Researcher: How does an antibody grip a surface where exposed hydrophobic side chains lie among charged ones? That is the problem at this site on a bacterial CBS domain-containing protein.

The target sequence: MLVENVMTPKEKLIVISPMSTVREALKLMKEHKVRSVIVDKNTEDGAYGLLTFKNILQSIVAEDGDIDLLNVYDIATTPAFSVSAKLDVKYAAKMMVQNSIKRLLVIDNNELYGILTMTDIIGILMDSVE

The starting antibody Fv: VH: QVQLQQSDAELVKPGASVKISCKASGYKSTKFFIHWVKQKPEQGLEWIGYIIPADGGKKYNEKFKGKATLTADKSSSTAYMQLNSLTSEDSAVYFCKMSPGHYWGQGTTLTVSS VL: DIVMTQSQKFMSTSLGNRVSVTCKASQNIVFGLAWFQQKPGQSPKTLIYSADKRFSGVPDRFTGSGSGTDFTLTINNVQSEDLAEYFCQQDFTTSLTFGGGTKLEIK

Predicted complex (target, then binder):
Amino acid sequence: MLVENVMTPKEKLIVISPMSTVREALKLMKEHKVRSVIVDKNTEDGAYGLLTFKNILQSIVAEDGDIDLLNVYDIATTPAFSVSAKLDVKYAAKMMVQNSIKRLLVIDNNELYGILTMTDIIGILMDSVE
Amino acid sequence: QVQLQQSDAELVKPGASVKISCKASGYKSTKFFIHWVKQKPEQGLEWIGYIIPADGGKKYNEKFKGKATLTADKSSSTAYMQLNSLTSEDSAVYFCKMSPGHYWGQGTTLTVSS
Amino acid sequence: DIVMTQSQKFMSTSLGNRVSVTCKASQNIVFGLAWFQQKPGQSPKTLIYSADKRFSGVPDRFTGSGSGTDFTLTINNVQSEDLAEYFCQQDFTTSLTFGGGTKLEIK
């Protein structure tokens, strides 16, 4: 089973500019009821980032960051952990466990295709049990 | 307080090159963007490009590729813009601008004259 | 590229009046818009960012409104020091673009 068969496709994801402020990111996360947003590449050769509630909790709440004076590029995980759309899901799961991460971007040829989560993979396993 | 300090005005001959600096201070974040903006007298503002001093990430307005070269020294939080093959069309005030926070440098006047 | 249009190049007003400067984006930029003031011989000064957020130290008589494609800077109770040029800028993308500017005269 391939990552592309399990992932949440790009069309359902929120992608924001790396220059967006943390305030702007929070507004979009609240509006769309999402816990993470994809940070777009800052150059054609750059890497996608991932901004999560964990990044915001650390930088804003724990470290008293100013949501108007921090851009998402500064606090997001860049590069985000990623896998190929053609990878077997079991290897993606191993990567998640080894690195203690819940989300992987799905990227081929520096192009975003989607996101794979632990919930996506576990959902398949849960669907297989009778 | 955040400050962007630019280098002094330059008077140069056509065909020469010039390097303008913009030093950022008073900023807590390390991954800020320094944009460069051109303004000719009685004209609007024109975006040249940006550089991120922390990692050297950069982007150019297509119009300025080959004219401008952006570099940075991350240890001093200083961005540089080199303008090549100068003509009278390059005579302008050049500003640096920070993102986030929308702080502006004081401007560097470039005069290209024989 | 995202084109920013300020259709009013010049405006005249009197002290104490209200004035509105408009800016239109060629595509939806959500709230990725800033307003700047520039006086002759000076660098721009930030007034408004994120469409409606006032920059630190800016008097509350300056307000920003709008989203999407149509944005307005409103100056209430115009003061003599408001003699300046005002321009908008989108930062919805990393490739900044600027409006052509609106010069405010005070009679």

Modeller: It has to cover the nonpolar parts without leaving charges cut off from water or a partner. The structures and binding effects here are model predictions, so experiments might show something different. Numbering runs sequentially along each chain, and each design is compared with the baseline, the best design so far.

Researcher: Heavy-chain Phe33 in CDR-H1 rests against target Pro18, Met19, Asn42, Asn71 and Tyr73, while light-chain Lys53 sits near the like charge of target Arg23. Does heavy-chain F33L with light-chain K53D weaken or strengthen the association?

Modeller: It is predicted to weaken it greatly, so the baseline stays. No reliable bound arrangement emerges, which leaves no new contacts to interpret and no way to assign blame.

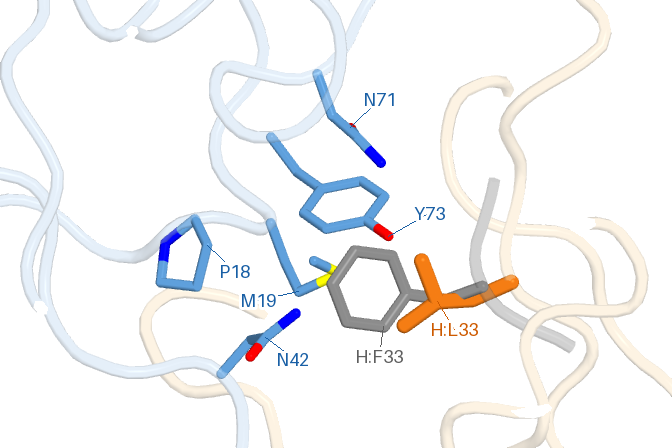
Heavy-chain F33L, with the old side chain gray, the new one orange, and target Pro18, Met19, Asn42, Asn71 and Tyr73 blue. Throughout, dashed lines are the polar contacts of just the one model drawn; the discussion ignores those that don't recur across predictions.

Researcher: Light-chain Tyr49, in the framework, hydrogen-bonds to target Asp68, and light-chain Thr94 in CDR-L3 touches target Pro18 and Met19. Rate Y49I with T94D as positive, negative or null for affinity.

Modeller: Negative, as modelled, so neither is kept. The isoleucine meets target Asp68 without the hydrogen bond, and the aspartate only grazes the target. Either loss could outweigh a new salt bridge from light-chain Lys53 to target Asp68.

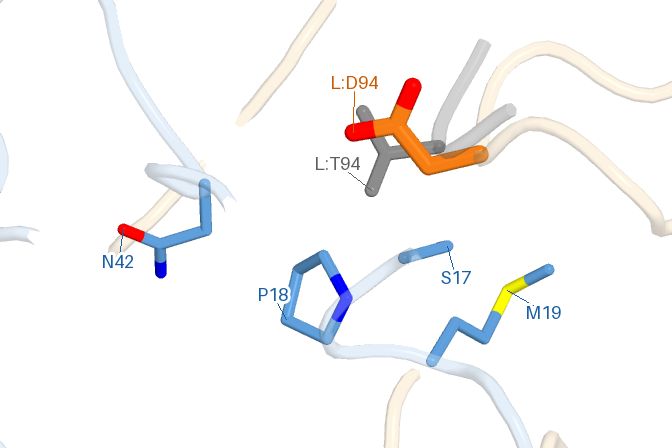
Light-chain T94D with target Ser17, Pro18, Met19 and Asn42.

Researcher: Light-chain Asp91 in CDR-L3 just brushes target Met19. How would binding shift if the binder took on D91Y?

Modeller: It is expected to strengthen, and this becomes the baseline. The tyrosine lies against target Glu24 and hydrogen-bonds to it. A long, neutral donor probably suits that acidic helix residue better than another carboxylate does.

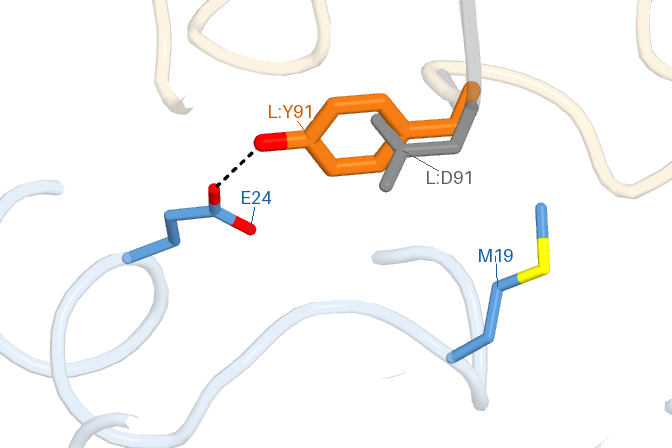
Light-chain D91Y with target Met19 and Glu24.

Researcher: Heavy-chain Pro100 in CDR-H3 nestles against target Leu69, Leu70 and Asn71. Does the P100D substitution tend to improve or spoil binding?

Modeller: It spoils predicted binding badly, so proline stays. The aspartate hardly reaches target Asn71, and heavy-chain Lys31 loses its backbone hydrogen bonds to target Asn71 and Asp74. A rigid, nonpolar ring likely fits this leucine-bearing loop better than a charge.

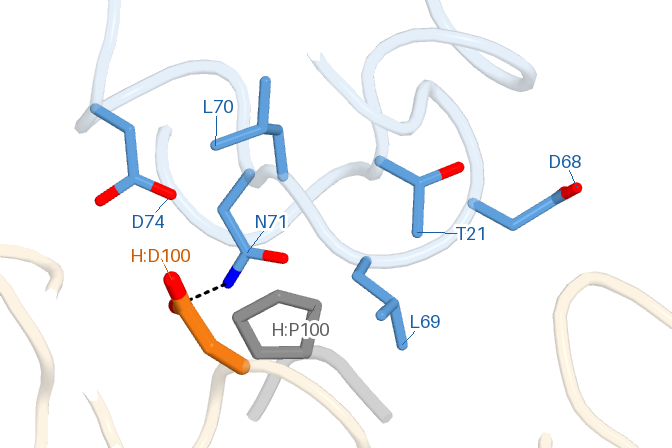
Heavy-chain P100D with target Leu69, Leu70, Asn71 and Asp74.

Researcher: Light-chain Gly32 in CDR-L1 makes no lasting contact with the target. What happens to binding when the binder carries G32F?

Modeller: Computed binding improves, and G32F joins light-chain D91Y in the baseline. The ring contacts target Ile16, Glu24 and Leu28, and light-chain Phe31 now reaches target Glu31. Covering hydrophobic surface that glycine leaves open seems to outweigh some hydrogen bonding lost elsewhere.

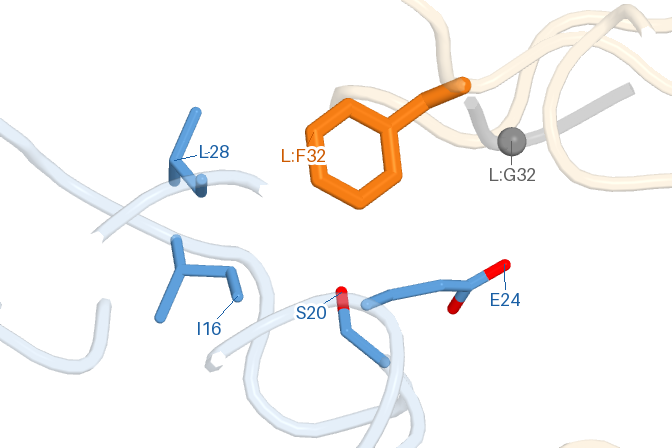
Light-chain G32F with target Ile16, Ser20, Glu24 and Leu28.

Researcher: Heavy-chain Ser29 in CDR-H1 hydrogen-bonds to target Asp74. What happens to binding in the S29K variant?

Modeller: It is predicted to stay put, and the baseline stands. The lysine gives up that bond and leans on target Leu70, perhaps an even trade.

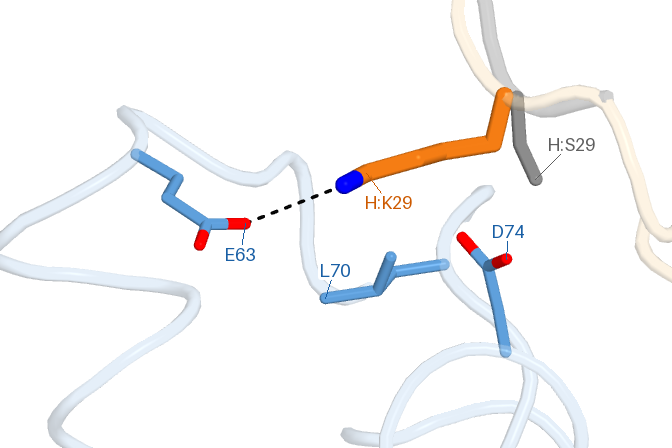
Heavy-chain S29K with target Glu63, Leu70 and Asp74.

Researcher: Heavy-chain Tyr50 in CDR-H2 touches target Met19 and Asn42, hydrogen-bonding to the latter's backbone. Does Y50N weaken or strengthen the association?

Modeller: It does neither in the prediction, so it is not adopted. The shorter asparagine holds no steady contact, which suggests that the tyrosine contributes less than its contacts imply.

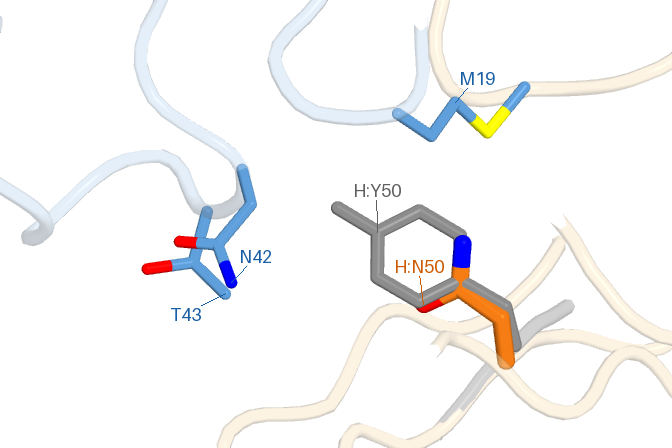
Heavy-chain Y50N with target Met19, Asn42 and Thr43.

Researcher: In this baseline, heavy-chain Phe33 covers target Pro18, Met19 and Tyr73, while light-chain Phe92 in CDR-L3 skims target Ser17. How do you rate heavy-chain F33L with light-chain F92Q for affinity?

Modeller: Strongly negative, as computed, and both are dropped. The leucine keeps only target Met19, and the glutamine stays at the margin. Lost aromatic packing is a plausible cause, though this design cannot separate the substitutions.

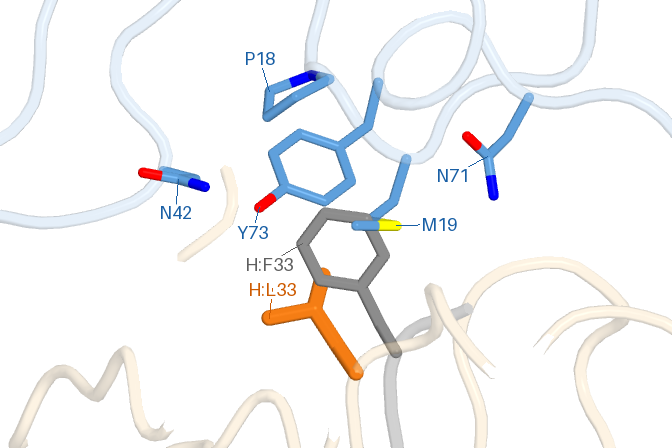
Heavy-chain F33L with target Pro18, Met19 and Tyr73.

Researcher: Light-chain Asp52 in CDR-L2 forms a salt bridge with target Lys27. How would binding shift with D52S?

Modeller: It is not expected to shift, so aspartate stays. The serine scarcely meets that lysine. Salt bridges open to water often add little, which may be the case here.

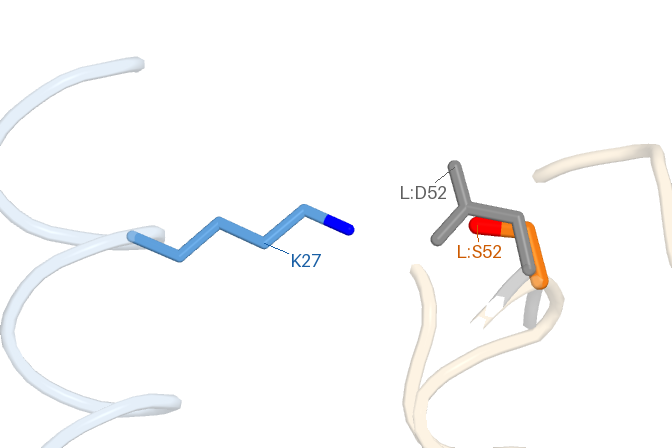
Light-chain D52S with target Lys27.

Researcher: Heavy-chain Ser99 in CDR-H3 touches target Met19, and light-chain Ser50 in CDR-L2 hydrogen-bonds to target Glu24. Do S99G and S50T together tend to improve or spoil binding?

Modeller: They seem to do neither in the model, and the baseline holds. The glycine loses its contact, while the threonine keeps the hydrogen bond and adds packing against target Glu24. Small losses and gains may cancel.

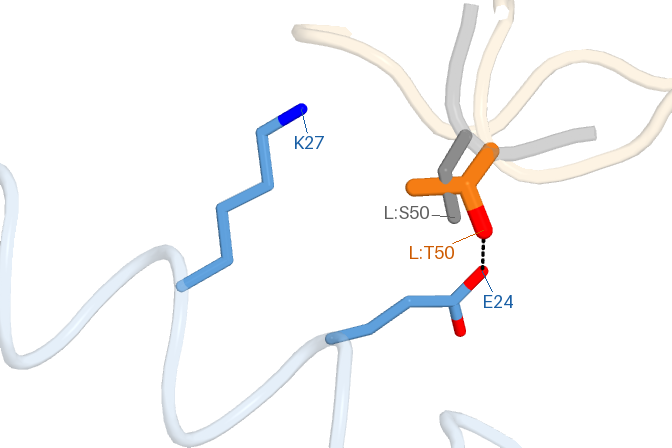
Light-chain S50T with target Glu24 and Lys27.

Researcher: Take heavy-chain Phe33 again, over target Pro18, Met19 and Tyr73, and light-chain Phe92, grazing target Ser17. What happens when the binder carries F33W and F92I?

Modeller: Predicted binding deteriorates, so neither is kept. The tryptophan retains those partners and adds target Asn42 and Asn71, while the isoleucine remains marginal. Heavy-chain Lys31 loses touch with target Tyr73, possibly through crowding, but the contacts do not clearly explain the result.

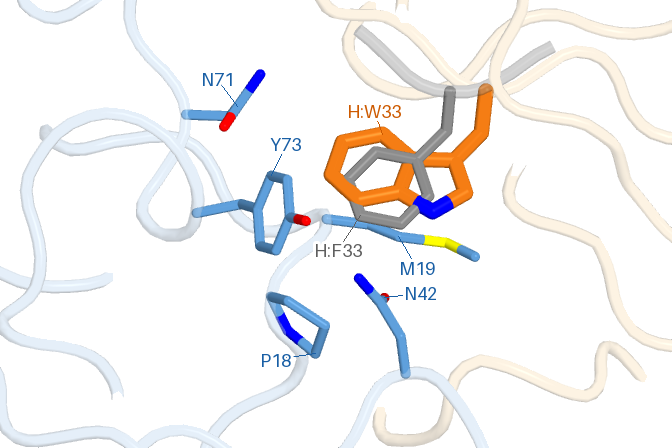
Heavy-chain F33W with target Pro18, Met19, Asn42, Asn71 and Tyr73.

Researcher: And what happens to binding with heavy-chain F33N alone, replacing that same ring over target Pro18, Met19 and Tyr73?

Modeller: It is predicted to go down, and phenylalanine stays. The asparagine touches only target Met19, and nearby heavy-chain His35 loses its contact there. A small polar amide probably cannot span this patch as the ring does.

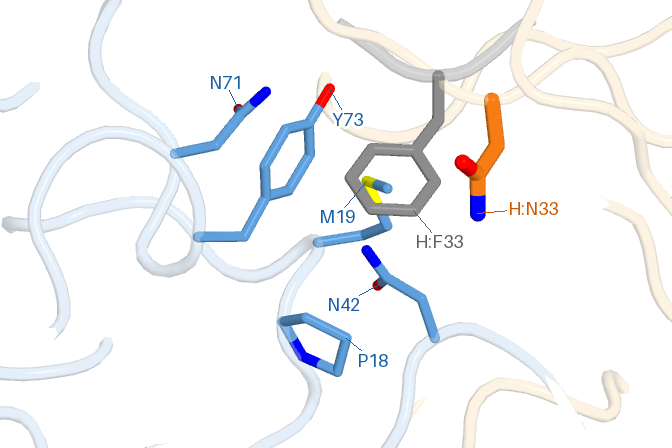
Heavy-chain F33N with target Pro18, Met19 and Tyr73.

Researcher: Light-chain Phe31 in CDR-L1 lies along the target helix, on Glu24, Lys27, Leu28 and Glu31. Does F31V weaken or strengthen the association?

Modeller: It weakens the modelled association sharply and is discarded. Valine reaches only target Lys27. The ring likely covers the leucine and the hydrocarbon stems of the charged residues, so being hydrophobic is not enough without that reach.

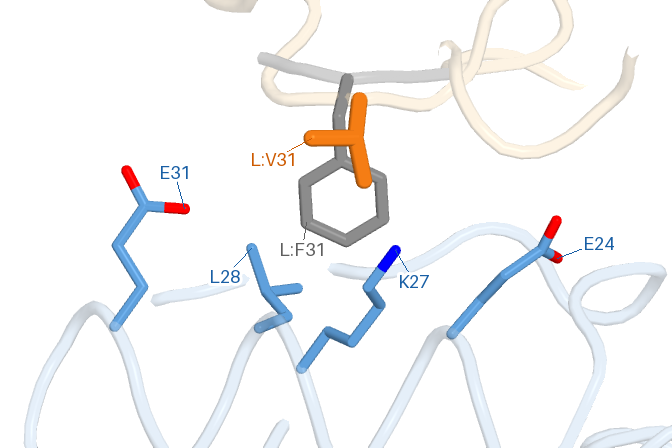
Light-chain F31V with target Glu24, Lys27, Leu28 and Glu31.

Researcher: Light-chain F31S puts serine in place of the same helix-covering ring. Is that positive, negative or null for affinity?

Modeller: Negative, by prediction, so the ring remains. Serine makes only glancing contact with target Lys27, again suggesting lost coverage. The contacts do not explain why valine fares worse.

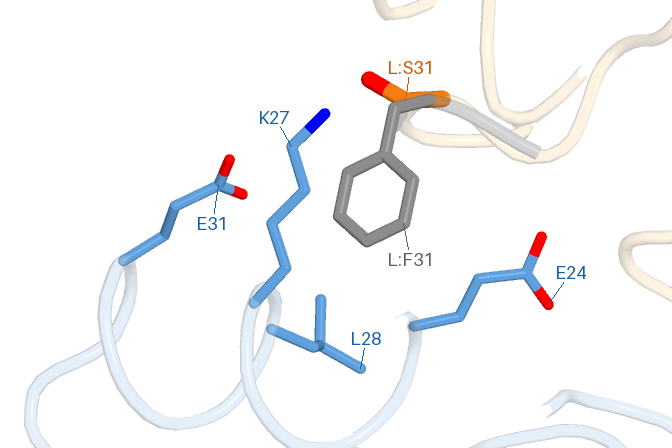
Light-chain F31S with target Glu24, Lys27, Leu28 and Glu31.

Researcher: Heavy-chain Lys59 in CDR-H2 lightly brushes target Asn42. How would binding shift if the binder took on K59R?

Modeller: Computed binding would probably not shift, and lysine stays. The arginine hydrogen-bonds to the backbone of target Lys41 and rests on target Thr43. Those contacts may only repay the cost of ordering a flexible side chain.

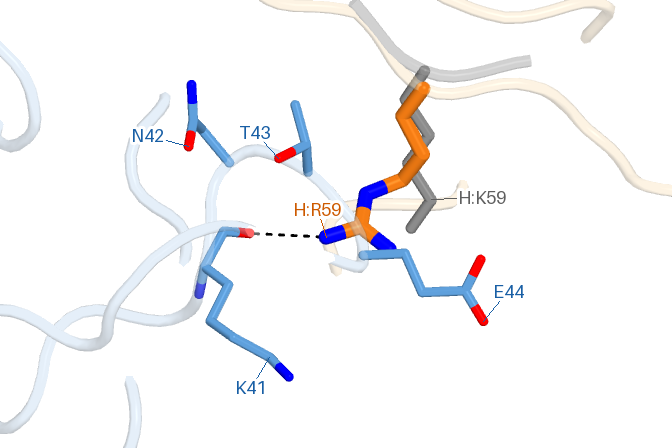
Heavy-chain K59R with target Lys41, Asn42 and Thr43.

Researcher: Heavy-chain Ser29 hydrogen-bonds to target Asp74, and light-chain Val30 in CDR-L1 only just reaches target Leu28 and Glu31. What happens to binding in the variant with S29Y and V30Y?

Modeller: It is predicted to go up, and both enter the baseline. Heavy-chain Tyr29 trades the old hydrogen bond for one to the backbone of target Asp66, and lies against target Asp66, Leu69 and Leu70. Light-chain Tyr30 covers target Ile14, Leu28 and His32. Both plausibly bury more nonpolar surface, but neither can be credited alone.

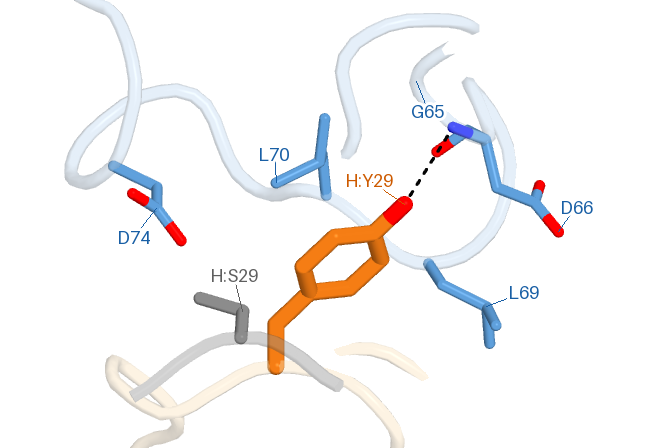
Heavy-chain S29Y with target Asp66, Leu69, Leu70 and Asp74.

Researcher: Which design is best overall?

Modeller: The one carrying heavy-chain S29Y and light-chain V30Y, G32F and D91Y. It is predicted to bind far better than the start, and its interface is modelled with confidence.

Its sequence: VH: QVQLQQSDAELVKPGASVKISCKASGYKYTKFFIHWVKQKPEQGLEWIGYIIPADGGKKYNEKFKGKATLTADKSSSTAYMQLNSLTSEDSAVYFCKMSPGHYWGQGTTLTVSS VL: DIVMTQSQKFMSTSLGNRVSVTCKASQNIYFFLAWFQQKPGQSPKTLIYSADKRFSGVPDRFTGSGSGTDFTLTINNVQSEDLAEYFCQQYFTTSLTFGGGTKLEIK

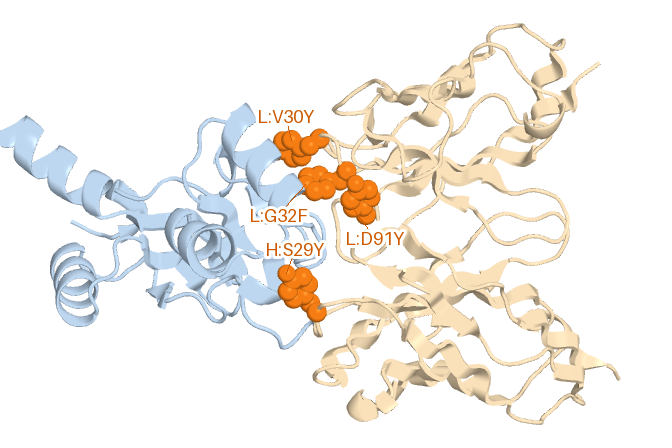
The final complex, with the target pale blue, the binder pale orange and the side chains that differ from the start as orange spheres.

Researcher: What does this target want from a binder?

Modeller: The predictions favor aromatic rings over its exposed nonpolar patches. Along the target helix around Leu28, that means light-chain Phe31 and Phe32, with light-chain Tyr91 offering a hydrogen bond to target Glu24. Target Pro18, Met19 and Tyr73 are best served by heavy-chain Phe33, and the target loop around Asn71 by heavy-chain Pro100. Tyrosines at heavy-chain 29 and light-chain 30 are favored as a pair.

They argue against shrinking light-chain Phe31 or heavy-chain Phe33, and against aspartate at heavy-chain 100. Tryptophan at heavy-chain 33 and the light-chain Y49I and T94D substitutions are also suspect, though each appears only alongside another change. Polar contacts gained or lost at heavy-chain 50, heavy-chain 59 and light-chain 52 make little predicted difference, so well-fitted ring packing looks like the better investment.